Designing a minibinder against an HTH MarR-type domain-containing protein

This site on an HTH MarR-type domain-containing protein from Burkholderiaceae mixes exposed leucines with charged side chains and small polar residues along a largely helical surface. A binder has to cover the nonpolar parts while offering partners to the polar groups it takes away from water. The starting design was a 63-residue minibinder with two helices. All structures and binding outcomes described here were computed, and none was measured experimentally.

Target sequence: MPKKTTLPLTPQQQVHLALSSELVLSARAWRKTADSALTGFGLSSAAALPLLLIGRRGNDGVRQVTLAHELGIEGPSLVRLLDQLCMQQLARRDDDPADGRAKIVSLTENGVRLAGKLEAHLAQLRASLLEAFSDDELQIALRVIRSFSSAVGASSVS

Starting binder sequence: SKYERHLELQAQYDKAYDEWDAKKREFEEMGLGNVSEEEMAELDRADAREESLAAQMREVLAQ

Each variant was made from, and compared with, the best design so far, called the incumbent. Edited positions always belong to the binder.

The first variant was E4D+M57R. Binder Glu4 grazed target Lys3 and Lys4, while Met57, on the binder's second helix, rested against target Leu25. The predicted effect on binding was a loss. No reliable pose emerged, though a charge placed against leucine was a plausible cause.

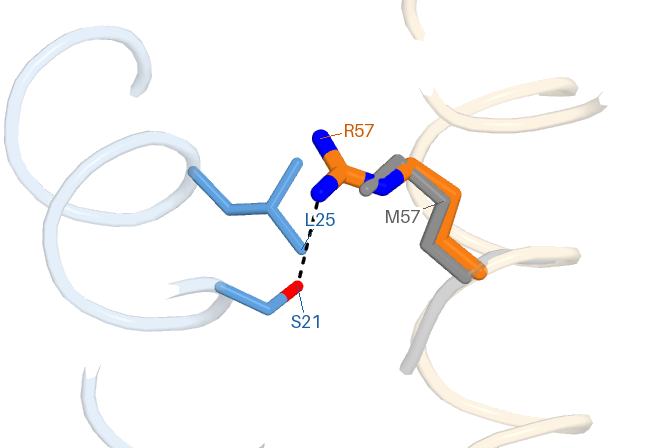
M57R near target Ser21 and Leu25, with the old side chain in gray, the new one in orange and target residues in blue. The close-ups each come from a single predicted structure, whose polar contacts are dashed; some don't hold up in repeat predictions, and the text doesn't count them.

Y17F+R58M altered binder Tyr17, which lay against target Arg28, and binder Arg58, which covered target Glu22 and Leu25 and formed a salt bridge with the glutamate. The pair seemed to hurt predicted binding badly, and the binder could not be placed with confidence. Losing the salt bridge may have mattered, but the tyrosine hydroxyl went with it.

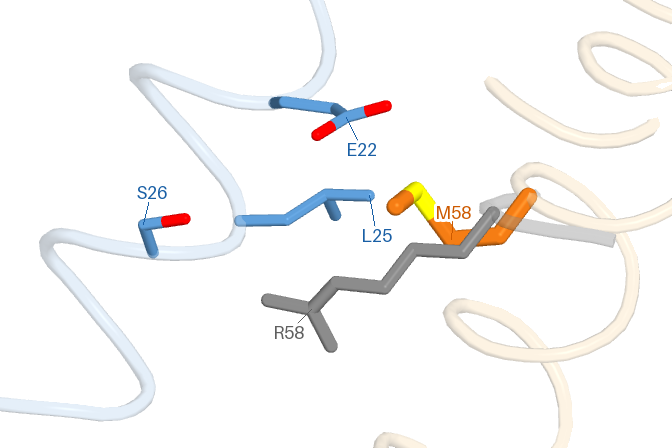
R58M with target Glu22, Leu25 and Ser26.

Y3S+Y13F changed two tyrosines on the binder's first helix. Tyr3 touched target Leu9 and Leu17, and Tyr13 touched target Leu25 and Arg28. Compared with the incumbent, this variant showed a loss of predicted affinity. Its pose was uncertain, but serine would be expected to cover the leucines less well than an aromatic ring.

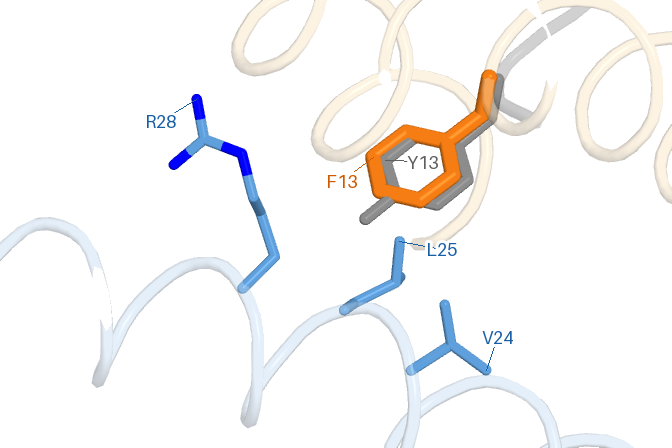
Y13F with target Val24, Leu25 and Arg28.

K2E+L61Y edited both ends of the binder, where Lys2 hydrogen-bonded to target Gln14 and Leu61 sat against target Leu17 and Ala18. Binding was estimated to be about unchanged, and neither edit was kept. The new glutamate preserved the hydrogen bond. The tyrosine lay against target Ala18, Ser21 and Glu22 and hydrogen-bonded to the last, apparently an even exchange of contacts.

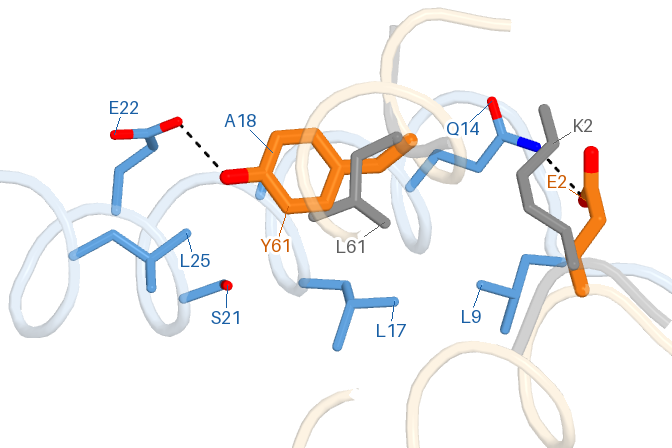
L61Y and K2E with target Leu9, Gln14, Leu17, Ala18, Ser21, Glu22 and Leu25.

E4D alone shortened the binder glutamate that brushed target Lys3 and Lys4. With it installed, the design was predicted to be a roughly equivalent binder, and the incumbent stayed. The aspartate had no lasting contact, while binder His6 gained a hydrogen bond to target Ser21. This pointed to M57R as the likely source of the first variant's loss.

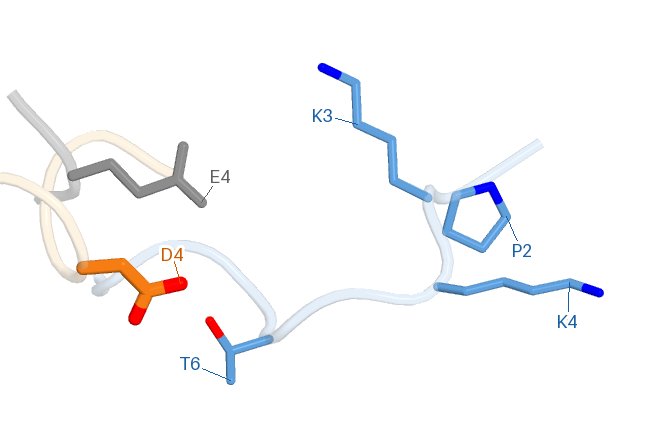
E4D with target Pro2, Lys3, Lys4 and Thr6.

E4N removed the charge from the same glutamate beside the target's lysines. In computed standing it about matched the incumbent and was not adopted. The asparagine only skimmed target Thr6, suggesting that this position contributed little.

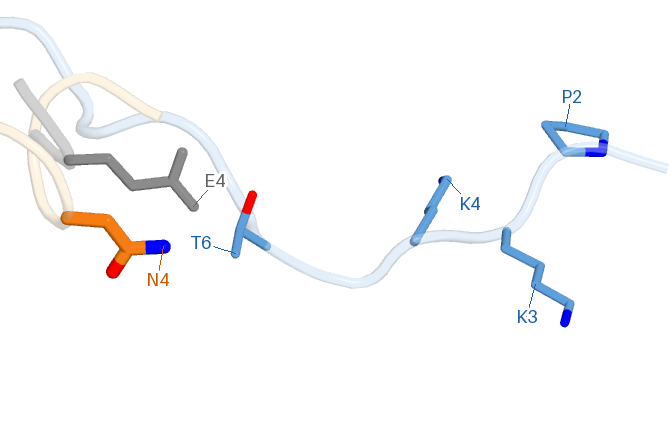
E4N with target Pro2, Lys3, Lys4 and Thr6.

W20D+M57Q+R58D replaced binder Trp20, which lay on target Lys32, along with binder Met57 and Arg58, which together covered target Leu25 and Glu22. The predicted effect was a large loss. No dependable pose resulted. Reduced nonpolar coverage and an acid facing target Glu22 could both have contributed.

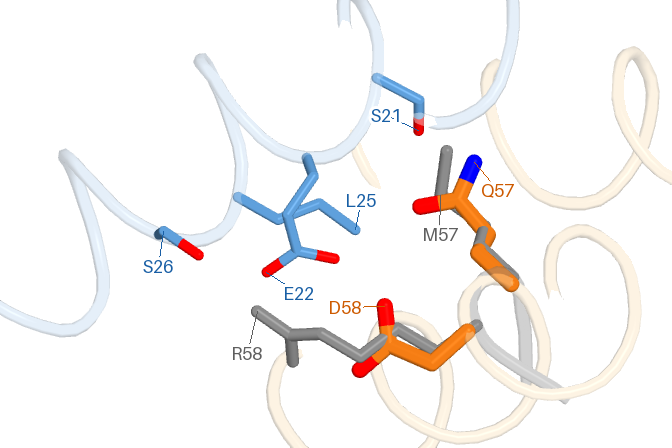
R58D and M57Q, laid onto the earlier design's pose, with target Ser21, Glu22, Leu25 and Ser26.

E28D+D47N shortened binder Glu28, which hydrogen-bonded to target Ser45, and neutralized binder Asp47, which formed a salt bridge with target Lys32. The pair seemed to help modelled binding, and this variant became the incumbent. Binder Asp28 now sat against target Ala46, and binder Asn47 held the lysine through a hydrogen bond. The shorter acid may have fitted better among these small target residues, although this comparison did not separate the edits.

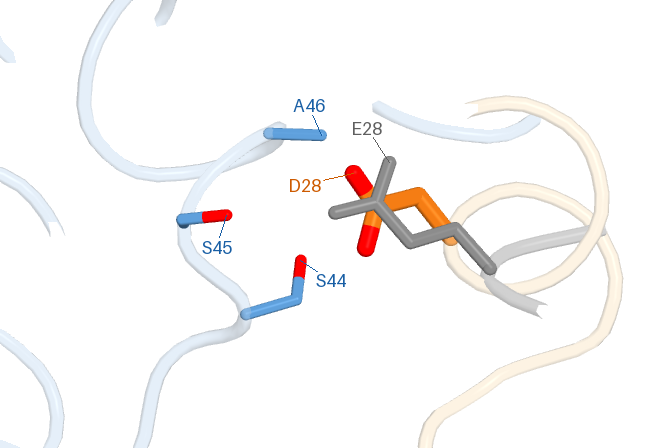
E28D with target Ser44, Ser45 and Ala46.

In S1N+Y13D+D14N, binder Ser1 had lightly touched target Thr6. Binder Tyr13 had lain against target Leu25 and Arg28 and hydrogen-bonded to the arginine, which also formed a salt bridge with binder Asp14. Relative to the incumbent, the variant showed a gain in predicted affinity, and all three edits were carried forward.

The salt bridge to target Arg28 now came from binder Asp13, with the neighboring Asn14 supplying a hydrogen bond, while binder Asn1 still only grazed the threonine. Binder Tyr17 gained contact with target Lys32, binder Trp20 reached target Arg31, and binder Asp21 formed a salt bridge with that arginine. Binder Leu61 lost touch with target Ala18. Moving the acid may have settled the first helix more favorably along the basic patch, but no single edit could be credited.

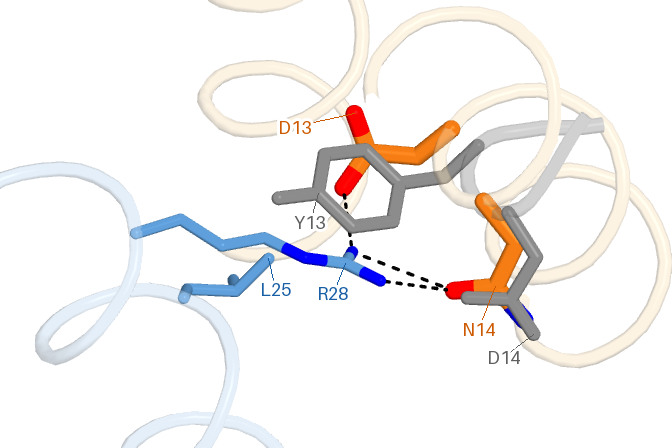
Y13D and D14N with target Leu25 and Arg28.

D28E restored the longer acid. In the incumbent, binder Asp28 nestled against target Ser44 and Ala46, hydrogen-bonded to target Ser45, and used its backbone to bond to target Gln84. The edit was estimated to diminish binding greatly. Glutamate kept most of these contacts and added a hydrogen bond to the backbone of target Ser45, but lost target Ala46. Since the charge was unchanged, the close fit of the shorter side chain probably mattered.

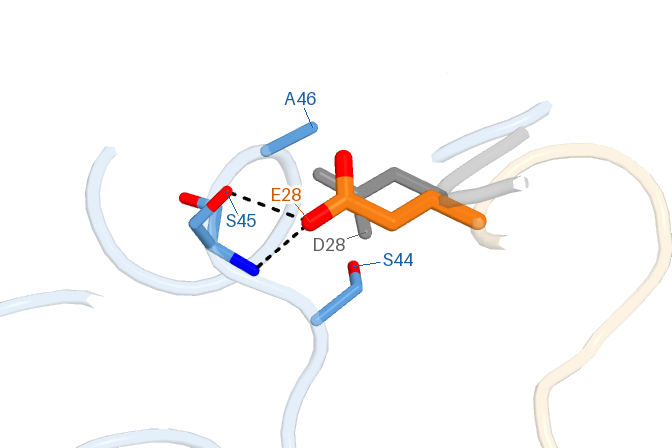
D28E with target Ser44, Ser45 and Ala46.

E29I+E50Q+R58H edited binder Glu29, Glu50 and Arg58, which formed salt bridges with target Arg80, Lys32 and Glu22, respectively. With these installed, the design was predicted to be a far inferior binder. Each bridge became a hydrogen bond, through the backbone in the case of isoleucine, and the histidine still touched target Leu25. Binder His6 and Leu61 gained contacts around target Ser21, which apparently could not make up for the lost charge pairing.

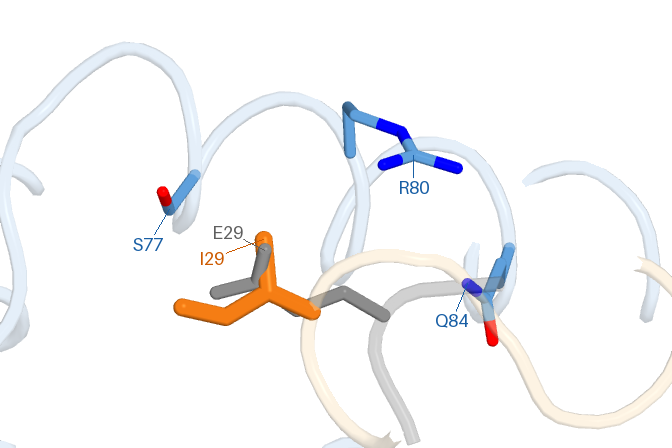
E29I with target Ser77, Arg80 and Gln84.

R58Y changed only the binder arginine that paired with target Glu22 and covered target Leu25. Its computed standing fell below the incumbent's. The tyrosine lay against both residues and hydrogen-bonded to the side chain and backbone of target Ser26, and binder His6 and Leu61 again gained contacts. The positive charge opposite the glutamate was probably worth more than these additions.

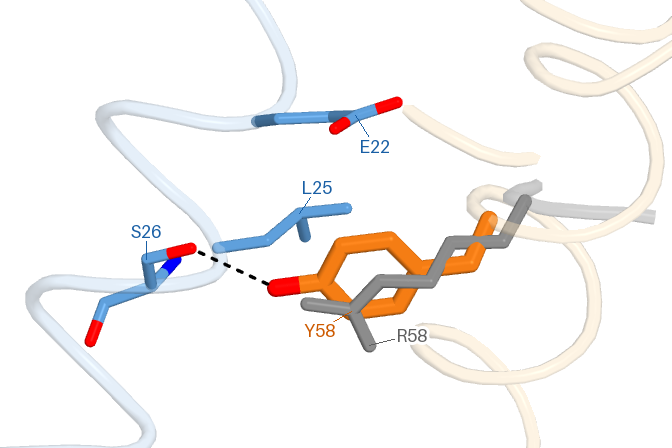
R58Y with target Glu22, Leu25 and Ser26.

E29D+S36T shortened binder Glu29, the salt-bridge partner of target Arg80, and altered binder Ser36, a loop residue with no persistent target contact. The prediction for binding was a loss. The aspartate only just reached target Arg80 and Gln84, and the threonine remained unengaged. Insufficient reach was the likelier explanation, although the loop edit was not tested separately.

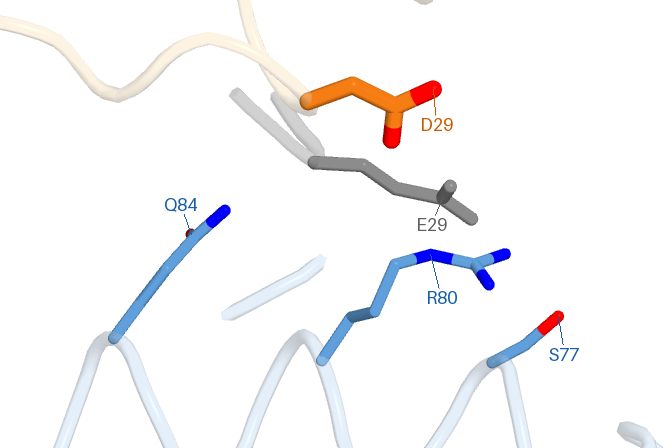
E29D with target Ser77, Arg80 and Gln84.

F27N put a small polar residue in place of binder Phe27, which sat on the first helix without steadily touching the target. The edit seemed to help predicted binding and was carried into a new incumbent. The asparagine made no steady contact either, but binder Lys24 now lay against target Asp35. A small adjustment of the helix was possible, though the contacts did not clearly explain the gain.

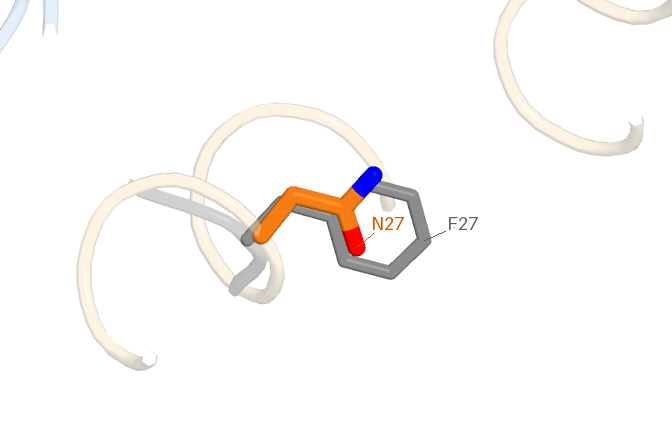
F27N, with no target residue close enough to be drawn.

N14Y placed a ring where binder Asn14 hydrogen-bonded to target Arg28. Against the incumbent, the variant showed a loss of predicted affinity. The tyrosine rested on target Val24 and Arg28 without that hydrogen bond, suggesting that a compact polar partner suited the arginine better than added bulk.

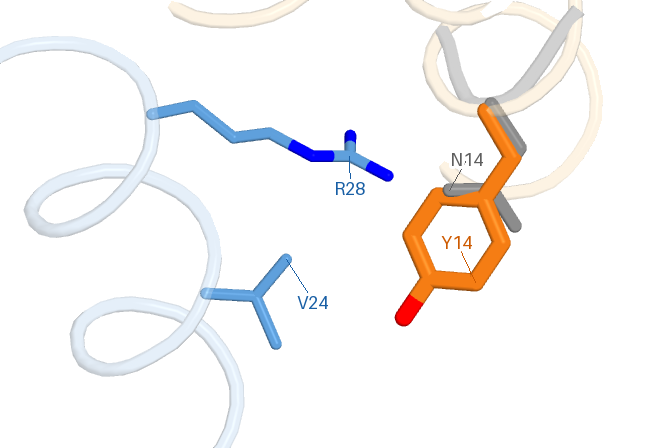
N14Y with target Val24 and Arg28.

N14S+W20Y+R58I changed the same partner of target Arg28, together with binder Trp20, which spanned target Arg31 and Lys32, and binder Arg58, which engaged target Glu22 and Leu25. The set was estimated to diminish binding sharply. The serine made no lasting contact, the tyrosine touched only the lysine, and the isoleucine met both of its neighbors without a salt bridge. Binder Tyr3 shifted toward target Leu9 and Gln14, both it and binder His6 left target Leu17, and binder Tyr17 lost its hydrogen bond to target Arg31. The disruption was too widespread to assign to one edit.

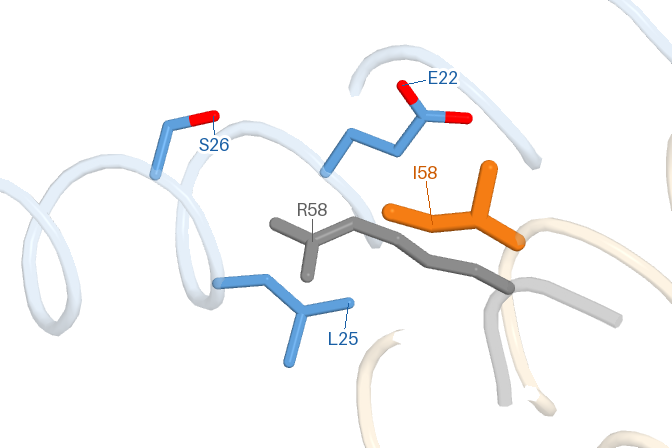
R58I with target Glu22, Leu25 and Ser26.

D44N neutralized binder Asp44, a second-helix residue with no stable target contact. With it installed, the design was expected to bind about equally well, and the edit was not kept. The asparagine also found no partner, consistent with a charge that mattered little there.

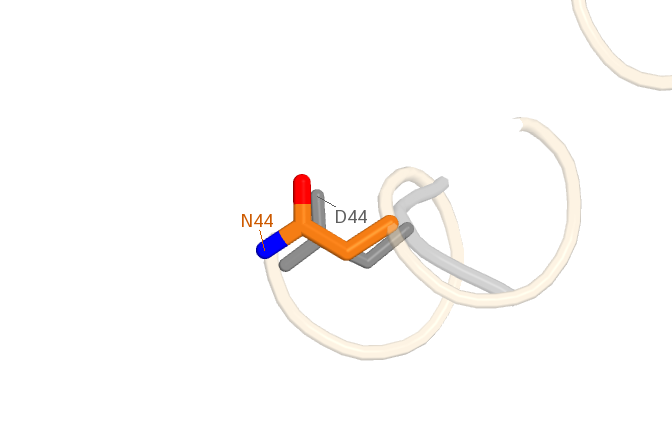
D44N, with no target residue near enough to be shown.

L32P changed binder Leu32, a loop residue lying against target Gly42 and Leu43. In computed standing it roughly matched the incumbent, which remained in place. Proline kept only the contact with the leucine, so touching the glycine seemed dispensable.

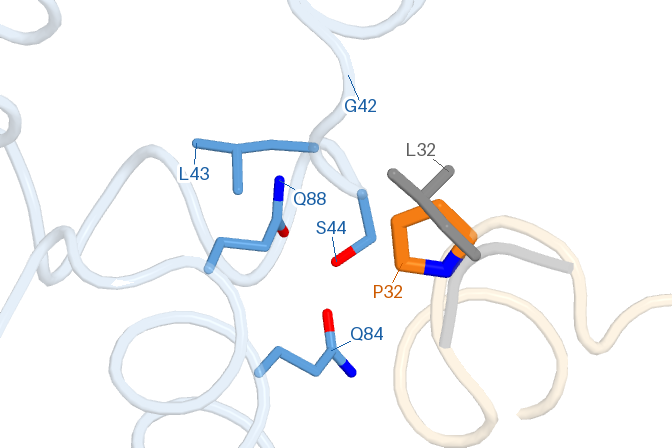
L32P with target Gly42, Leu43, Ser44, Gln84 and Gln88.

The best design overall was the F27N variant, carrying S1N+Y13D+D14N+F27N+E28D+D47N relative to the start. It was predicted to bind far better than the starting design, and its interface was modelled with confidence.

Final binder sequence: NKYERHLELQAQDNKAYDEWDAKKRENDEMGLGNVSEEEMAELDRANAREESLAAQMREVLAQ

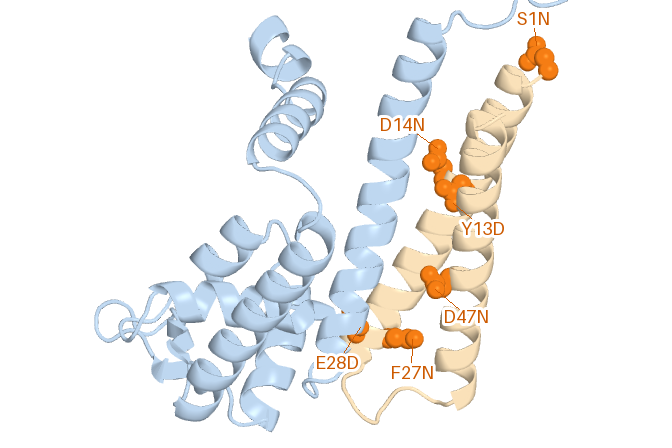
The whole final complex, with the target in pale blue, the binder in pale orange and side chains that differ from the start as orange spheres.

The predictions favored a binder that met this target's charges with side chains of the appropriate reach. Along the basic patch, binder Asp13 and Asn14 served target Arg28, binder Asp21 paired with target Arg31, and binder Asn47 and Glu50 held target Lys32, with the rings of binder Tyr17 and Trp20 lying across the patch. Binder position 28 favored a short aspartate against target Ser44, Ser45 and Ala46, whereas position 29 appeared to need the longer glutamate to reach target Arg80. Binder position 58 favored arginine opposite target Glu22, and every variant that replaced it fared worse.

Nonpolar cover came from binder Tyr3, His6 and Leu61 around target Leu17, and from binder Met57 on target Leu25. Binder position 27 favored asparagine over phenylalanine, while positions 4, 32 and 44 tolerated the edits tried alone. The predictions argued against a ring at binder position 14, a longer acid at 28, probably a charge at 57, and giving up the salt bridge to target Glu22 in return for more neutral contacts.